Researcher: The target is an anti-sigma factor from Actinomycetota: MACSELVELVTDYLEGALEDAERARLDAHLAECDGCTAYLEQMRTTIRLTGVLTEDRIPPEGREQLLHVFRAWREGSTP

The starting minibinder is: SSEEAEELVQLMFARLYKHARKIGSRKMKRATLRGEGKVMMAFWRAREAGRELSEEEVRRIGEEAFRELAREVAQ

Here is the predicted structure of the unmutated complex.
């Protein structure tokens, strides 16, 4: 399993949506790759942060960047 | 500081992930964590080359990742 393949699967892994065979492949890779283990830990931290976010924790310049992505996401949800 | 800029970038990805969860979009959840992974890889490559990341470089890398996310979802 390549590190780039793990990146494509990490979301399903963390959401409990991987089937047993793929989860086992990813677990085996994590046992051998410190870089991917660190990546996984950062993604767990990111997901944990969703539960404690308030809007005032993001400075105005960051807020502007988020608004650009949100607008694109709204427009991109139409065919 | 560069540490504060890295925290801000992570908070921004967390806000995007929170939105993706709220609307139930698996595509947007994957895109969000993939984008954060690209940012982490850019930081790792700079460190491997023996360079220290400046606050400005961290912000630039984050900005580029967010623009890429906007384009990816629009497809």
């Amino acid at each position: 399993m390549a590190c780039s393949e793990l990146v494509e699967l990490v979301t399903d892994y963390l959401e409990g949506a991987l089937e047993d065979a793929e989860r086992a492949r990813l677990d085996a890779h994590l046992a051998e790759c410190d870089g991917c283990t660190a990546y996984l830990e950062q993604m767990r931290t990111t997901i944990r942060l969703t539960g404690v976010l308030t809007e005032d924790r993001i400075p105005p310049e960051g807020r502007e960047q988020l608004l650009h992505v949100f607008r694109a996401w709204r427009e991109g949800s139409t065919p | 500081s560069s540490e504060e800029a890295e925290e801000l970038v992570q908070l921004m990805f967390a806000r995007l992930y929170k939105h993706a969860r709220k609307i139930g979009s698996r595509k947007m959840k994957r895109a969000t964590l993939r984008g954060e992974g690209k940012v982490m890889m850019a930081f790792w490559r700079a460190r491997e080359a023996g360079r220290e990341l400046s606050e400005e470089e961290v912000r630039r890398i984050g900005e580029e990742a967010f623009r890429e996310l906007a384009r990816e979802v629009a497809q």

Modeller: All structures and binding outcomes here are computed predictions, not measurements.

Researcher: Would the binder's Tyr17His/Leu33Met/Glu63Ala variant bind more weakly than the starting design, or more strongly?

Modeller: Far more weakly, the prediction says. Originally, binder Tyr17 hydrogen-bonds to target Glu15, Leu33 rests against target Thr11 and Met43, and Glu63 meets target Gln65. The candidate has no reliable bound structure, so which loss matters is unclear.

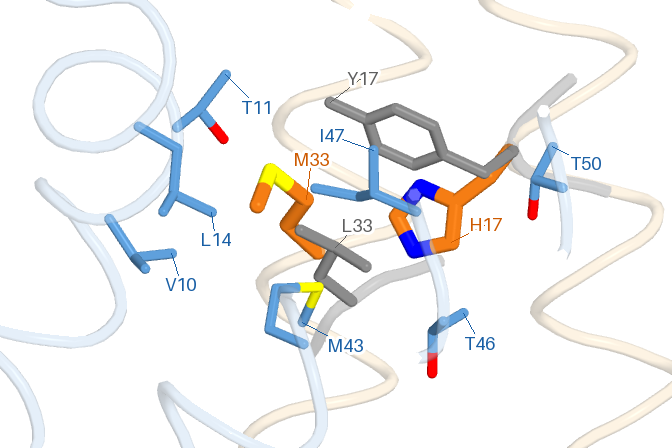
Leu33Met and Tyr17His, with old side chains gray, new ones orange, and target residues including Thr11, Met43 and Ile47 blue. Here and below, any dashes link polar atoms that lie close in one sampled model; some don't hold up in repeat predictions, and the text doesn't count them.

Researcher: How does binding shift, if at all, with Met12Asn/Ala14Gly?

Modeller: Predicted binding shifts sharply downward. Binder Met12 lies against target Gly62, Gln65 and Leu66, and Ala14 against target Thr46 and Leu49. The new contacts are uncertain, but both mutations remove nonpolar surface, and glycine may loosen the first helix.

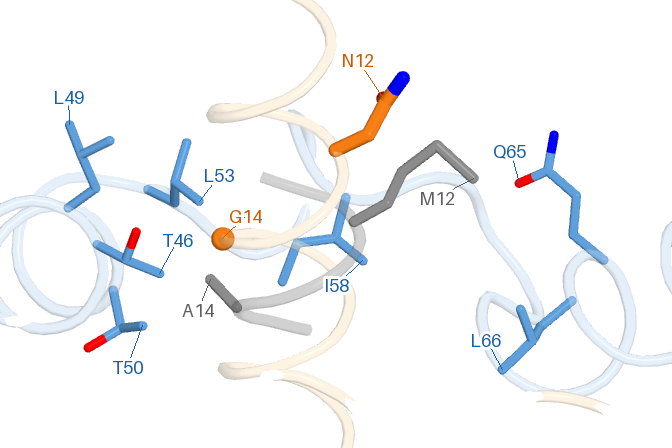
Met12Asn and Ala14Gly near target Thr46, Leu49, Gln65 and Leu66.

Researcher: Is Leu11Ile/Lys18Phe expected to enhance affinity or reduce it?

Modeller: It is expected to reduce it greatly. Binder Leu11 touches target Leu49, and Lys18 touches target Thr50. No trustworthy arrangement emerges afterward. Isoleucine's branching near the backbone or phenylalanine's bulk could be responsible.

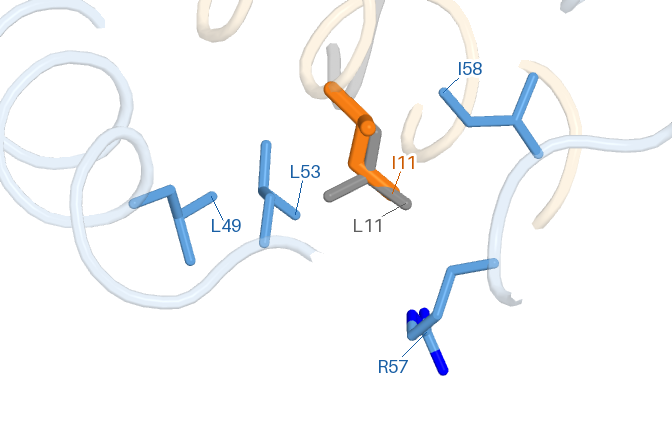
Leu11Ile near target Leu49, Leu53, Arg57 and Ile58.

Researcher: Is the effect of Arg21Ala/Arg34Leu on affinity positive, negative or null?

Modeller: Strongly negative, as modelled. Binder Arg21 forms a salt bridge with target Glu15, as Arg34 does with target Glu8. The candidate cannot be placed reliably, and its neutral replacements cannot pair with acids, which suggests that charge matching matters along this target helix.

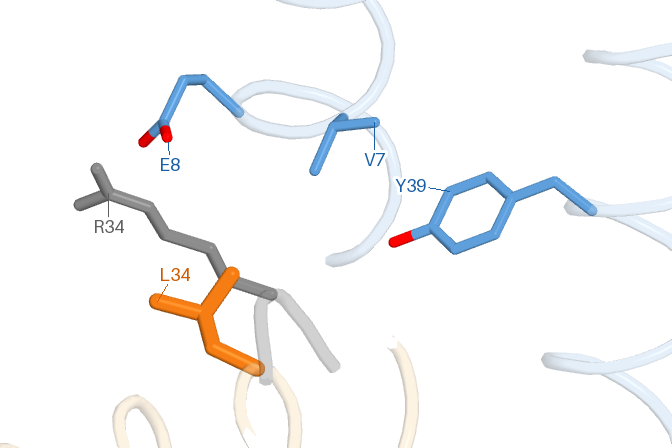
Arg34Leu, laid onto the earlier design's pose, near target Val7, Glu8 and Tyr39.

Researcher: If the parent sequence, our best so far, acquires Ala14Tyr/Leu33Ile/Glu36Arg, which way would binding move?

Modeller: Far downward, by prediction, with no dependable complex. Binder Glu36 hydrogen-bonds to target Gln42 and Thr46, while Ala14 touches target Thr46 and Leu33 target Met43. Arginine cannot accept hydrogen bonds as glutamate does, and tyrosine may crowd the space alanine fits.

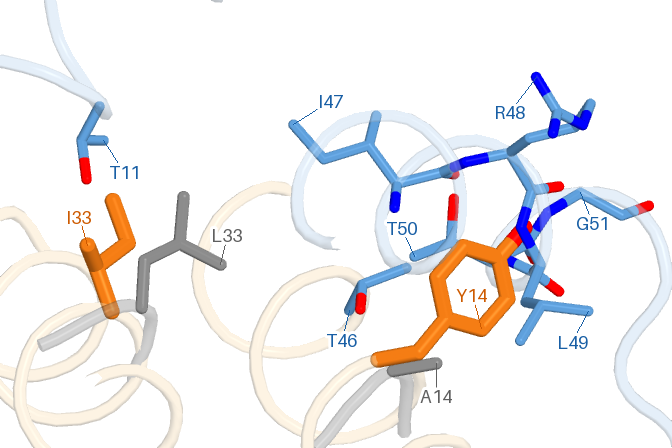
Leu33Ile and Ala14Tyr, laid onto the earlier design's pose, near target Thr11, Thr46 and Leu49.

Researcher: Would Gln10Arg/Met12Gln bind more weakly than the parent sequence, or more strongly?

Modeller: More weakly, in the prediction. Binder Gln10 hydrogen-bonds to target Thr46 and the backbone of target Gln42; arginine still bonds to Gln42 but loses Thr46. Binder Gln12 leaves methionine's patch for target Val69. New bonds from binder Lys18 to the target backbone apparently cannot compensate.

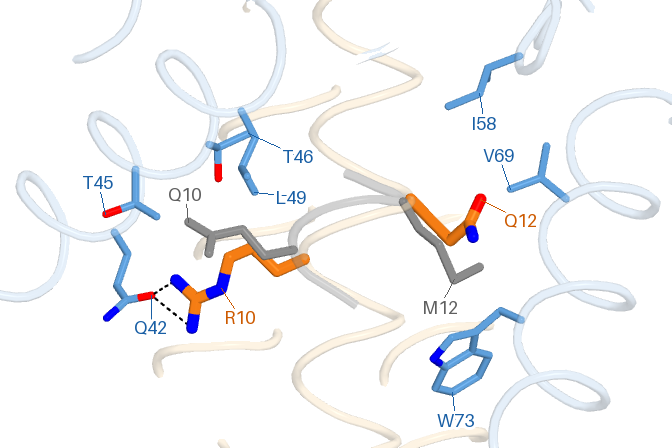
Gln10Arg and Met12Gln near target Gln42, Thr46, Leu49 and Val69.

Researcher: How does binding shift with Leu8Thr/Arg15Phe/Glu36Tyr?

Modeller: Computed binding drops steeply. Binder Leu8 covers target Ile58 and Pro59, and Arg15 stretches along target Leu53, Ile58, Leu66 and Phe70. Disturbing that packing or binder Glu36's hydrogen bonds could explain it, but the candidate's placement is too uncertain to tell.

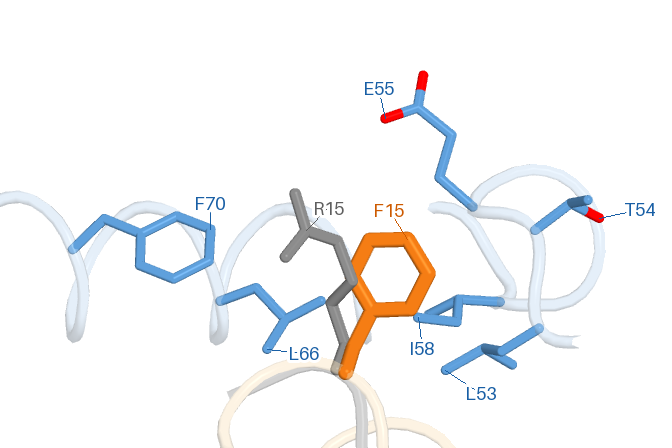
Arg15Phe near target Leu53, Ile58, Leu66 and Phe70.

Researcher: Is His19Phe/Glu63Arg/Val73Leu expected to enhance affinity or reduce it?

Modeller: It is expected to enhance it greatly, and this becomes the parent sequence. Binder Phe19 keeps histidine's contacts with target Phe70 and Trp73, Leu73 keeps valine's with target Trp73, and Arg63 adds a salt bridge to target Glu61. Binder Ile23 also reaches target Trp73 as binder Leu16 leaves it. More hydrophobic cover for those rings and better charge matching plausibly help, though no mutation is tested alone.

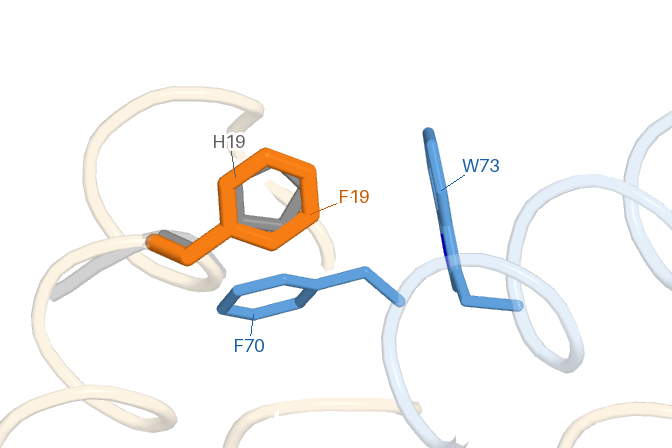
His19Phe beside target Phe70 and Trp73.

Researcher: Is the effect of Gln10Arg/Arg15Tyr positive, negative or null?

Modeller: Strongly negative for predicted affinity. In this parent sequence, binder Arg15 also forms a salt bridge with target Glu55. Tyrosine bonds to the backbone of target Thr54 but gives up that bridge and target Leu66 and Phe70. Binder Arg10 again loses target Thr46, so both mutations may contribute.

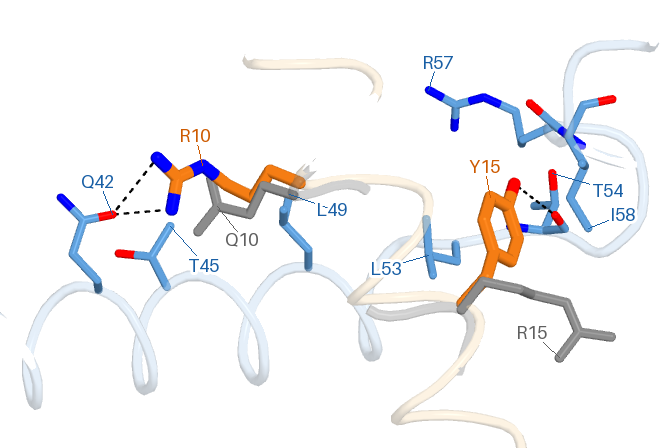
Arg15Tyr and Gln10Arg near target Gln42, Leu53, Thr54 and Ile58.

Researcher: If the parent sequence acquires Gln10Arg/Phe66Leu, which way would binding move?

Modeller: Downward, as modelled. Binder Leu66 settles against target Gln65 and Val69, which phenylalanine only grazes. However, binder Arg10 lacks glutamine's bond to target Thr46, and binder Arg63 loses its bridge to target Glu61. Those polar losses may outweigh the closer packing.

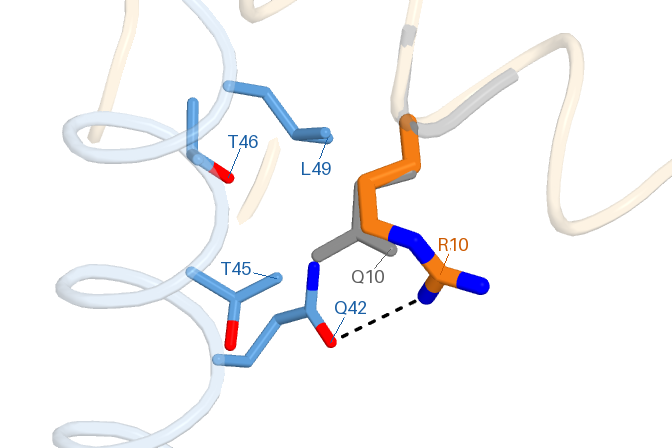
Gln10Arg near target Gln42, Thr45, Thr46 and Leu49.

Researcher: Would Met12Tyr/Arg15Tyr bind more weakly or more strongly?

Modeller: More weakly, by prediction. Binder Tyr12 reaches target Pro59 and keeps Gly62, but leaves target Gln65 and Leu66. Binder Tyr15 again bonds to the backbone of target Thr54 while losing target Glu55 and Phe70. A ring seems a poor substitute for arginine's reach and charge.

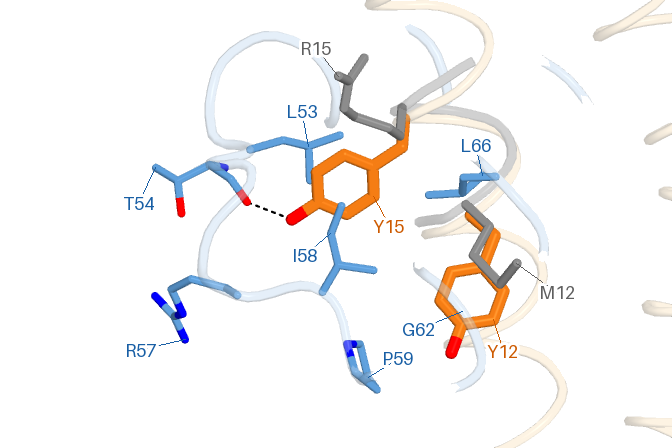
Arg15Tyr and Met12Tyr near target Thr54, Ile58, Pro59 and Leu66.

Researcher: How does binding shift with Leu11Glu/Met12Tyr?

Modeller: It shifts far downward in the prediction. Binder Leu11 lies against target Leu49, Leu53 and Arg57, of which glutamate keeps only Leu53. Binder Tyr12 touches just target Gly62, and binder Arg15 loses target Glu55 and Phe70. A charge beside the target's leucines may unsettle this whole stretch.

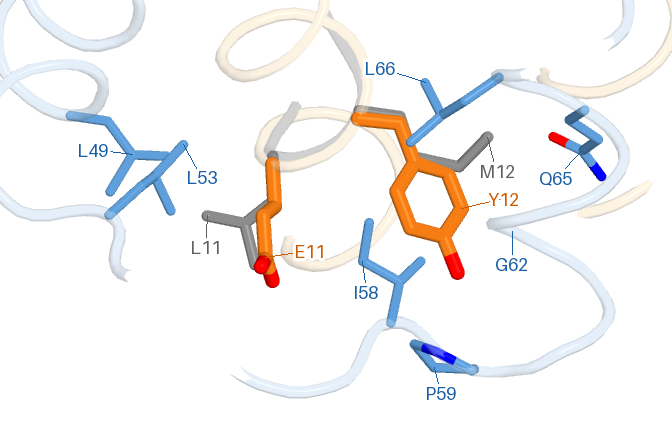
Met12Tyr and Leu11Glu near target Leu49, Leu53 and Gly62.

Researcher: Is Met12Tyr/Phe66Leu expected to enhance affinity or reduce it?

Modeller: It is expected to enhance it, and both mutations join the parent sequence. Binder Tyr12 keeps methionine's contacts with target Gly62 and Leu66, trading target Gln65 for Ile58 and Pro59. Binder Leu66 fits against target Gln65 and Val69 more closely than phenylalanine does. Each mutation also appears in losing candidates, so either their partners there are costly or these two complement each other.

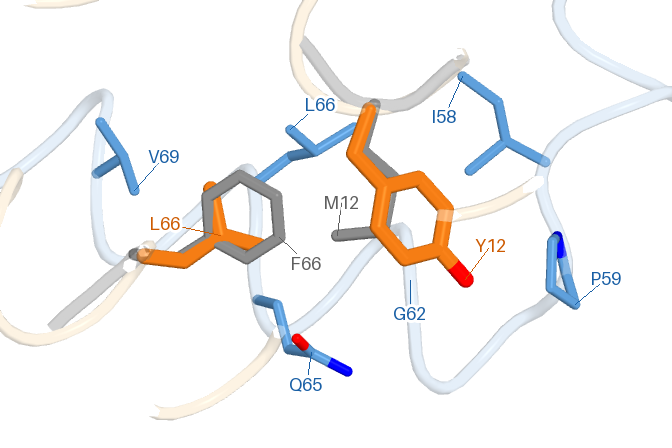
Met12Tyr and Phe66Leu near target Ile58, Pro59, Gln65 and Val69.

Researcher: Is the effect of Lys29Ala/Met40Trp/Arg63Glu positive, negative or null?

Modeller: The computed effect is strongly negative. Binder Ala29 loses lysine's salt bridge to target Glu15, and Glu63 has no lasting contact where arginine meets target Gln65. Binder Trp40 keeps target Tyr39 and Gln42 and adds Ala38. Removing positive charge opposite an acidic target probably outweighs that addition.

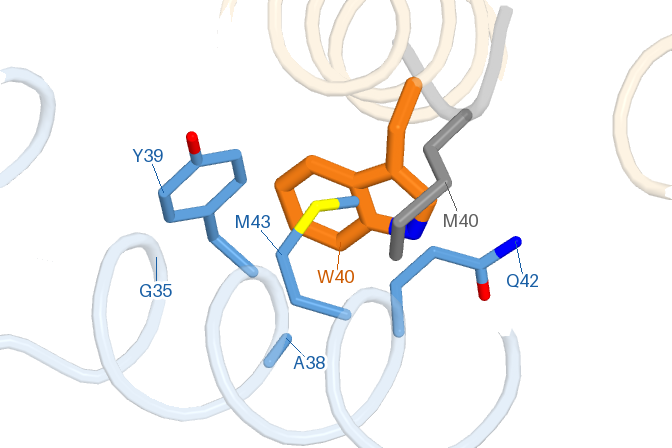
Met40Trp near target Ala38, Tyr39 and Gln42.

Researcher: If the parent sequence acquires Leu33Val/Gly37Glu/Ala70Tyr, which way would binding move?

Modeller: Far downward, the prediction suggests, leaving no credible bound arrangement. Binder Leu33 touches target Thr11 and Met43, Gly37 skims target Tyr39, and Ala70 meets target Val69. Valine may reach too little, while glutamate and tyrosine may overfill tight spaces.

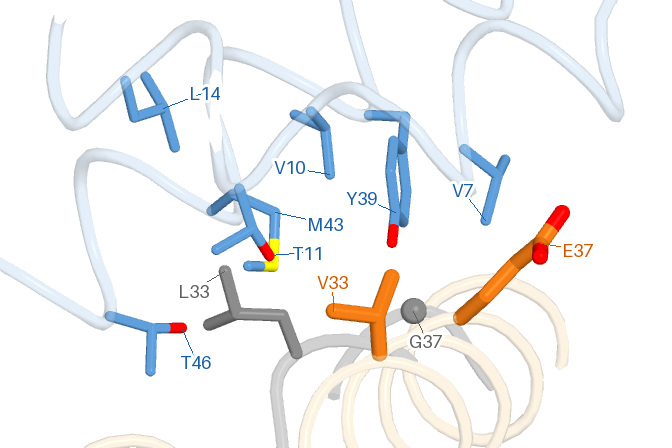
Leu33Val and Gly37Glu near target Thr11, Tyr39 and Met43.

Researcher: Would Tyr12Met/Arg26Glu bind more weakly or more strongly?

Modeller: Far more weakly, as modelled, and its placement is unresolved. Binder Tyr12's ring over target Ile58 and Pro59 is removed, and binder Arg26's salt bridge to target Asp12 gives way to like charges. Since methionine is tolerated in earlier parent sequences, repulsion is the likelier cause, though it is not isolated.

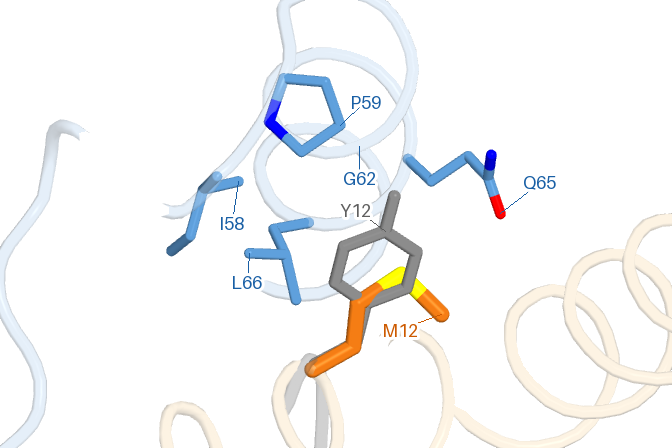
Tyr12Met, laid onto the earlier design's pose, near target Ile58, Pro59 and Gly62.

Researcher: How does binding shift with Arg15Phe/Ile23Ser/Leu66Met?

Modeller: Predicted binding falls sharply. Binder Phe15 retains much of arginine's packing but loses target Phe70 and the bridge to target Glu55, as tyrosine does. Binder Ser23 still touches target Trp73, with less nonpolar surface, and Met66 keeps target Val69 but drops Gln65. Any of these could contribute.

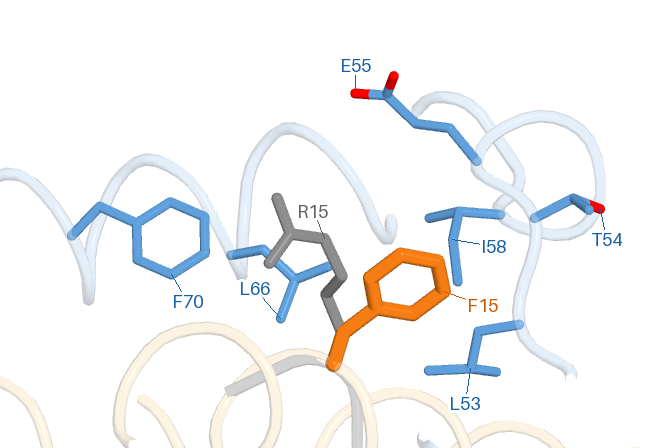
Arg15Phe near target Glu55, Ile58, Leu66 and Phe70.

Researcher: Is Glu36Arg/Leu66Phe expected to enhance affinity or reduce it?

Modeller: It is expected to reduce it greatly, with no reliable structure to inspect. Binder Leu66, against target Gln65 and Val69, reverts to a previously tolerated residue. That casts suspicion on losing binder Glu36's hydrogen bonds to target Gln42 and Thr46, consistent with the other candidates that replace it.

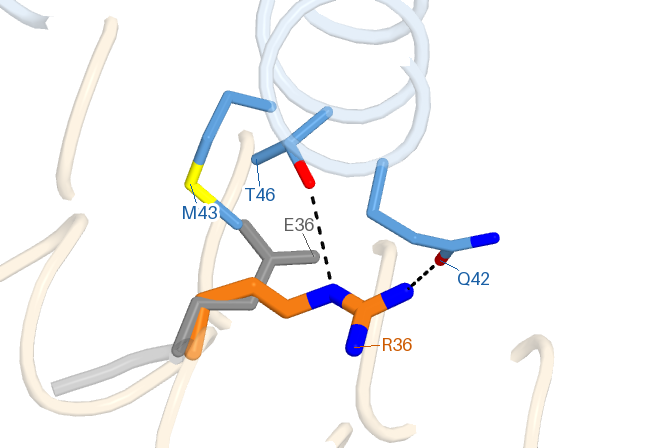
Glu36Arg near target Gln42, Met43 and Thr46.

Researcher: Is the effect of Leu8Arg/Gly62Ala positive, negative or null?

Modeller: Strongly negative, by prediction. Binder Arg8 touches target Pro59 as leucine does, and Ala62 loses glycine's faint contact with target Gln65. Binder Leu11 moves from target Leu53 and Arg57 to Leu49. These modest changes do not explain so large a drop.

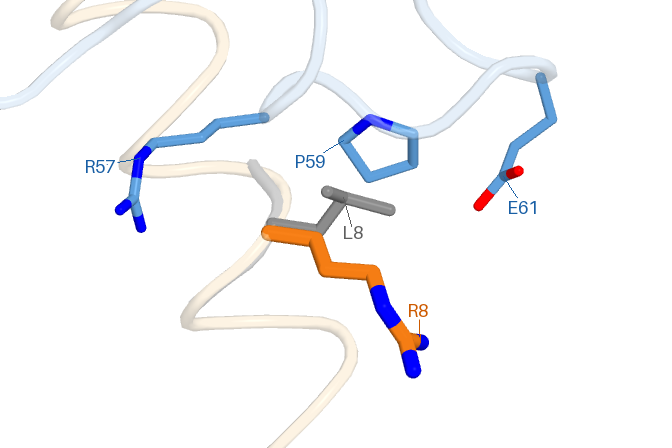
Leu8Arg near target Arg57, Pro59 and Glu61.

Researcher: Which design comes out best overall?

Modeller: The one carrying Met12Tyr/His19Phe/Glu63Arg/Phe66Leu/Val73Leu, which has a confidently modelled interface and is predicted to bind far better than the start. Its sequence is: SSEEAEELVQLYFARLYKFARKIGSRKMKRATLRGEGKVMMAFWRAREAGRELSEEEVRRIGREALRELARELAQ

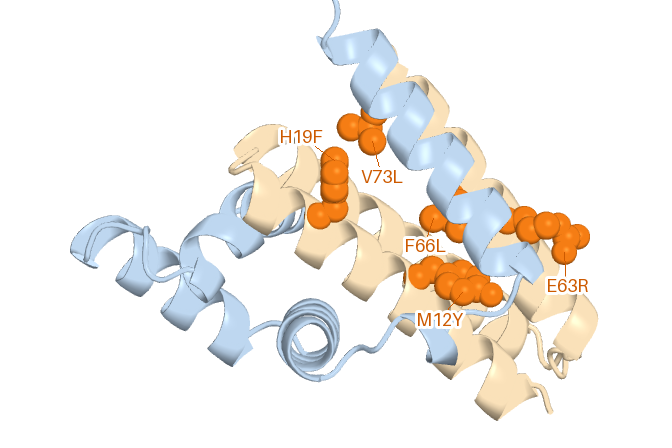
The whole final complex, with the target pale blue, the binder pale orange, and side chains that differ from the start as orange spheres.

Researcher: What does this target want from a binder?

Modeller: The predictions favor hydrophobic cover at one end of the site. Binder Phe19, Ile23, Met28 and Leu73 surround target Trp73, binder Leu66 meets target Val69, and binder Tyr12 covers target Ile58 and Pro59. That tyrosine comes out ahead only alongside binder Leu66, with Leu11 and Arg15 intact. Binder position 15 seems to need a long, positive side chain that crosses nonpolar surface and reaches target Glu55.

In the middle, they favor binder Gln10 and Glu36 as hydrogen-bond partners for target Gln42 and Thr46, with leucine at binder position 33 and small residues at 14 and 37. At the other end, they favor positive binder residues at 21, 26, 29, 30 and 34, facing target Glu8, Asp12 and Glu15.

They disfavor removing or reversing those charges where tried, rings at binder position 15, arginine at 10 or 36, and an acid at 11. Because every candidate combines mutations, each preference for a single position remains an inference.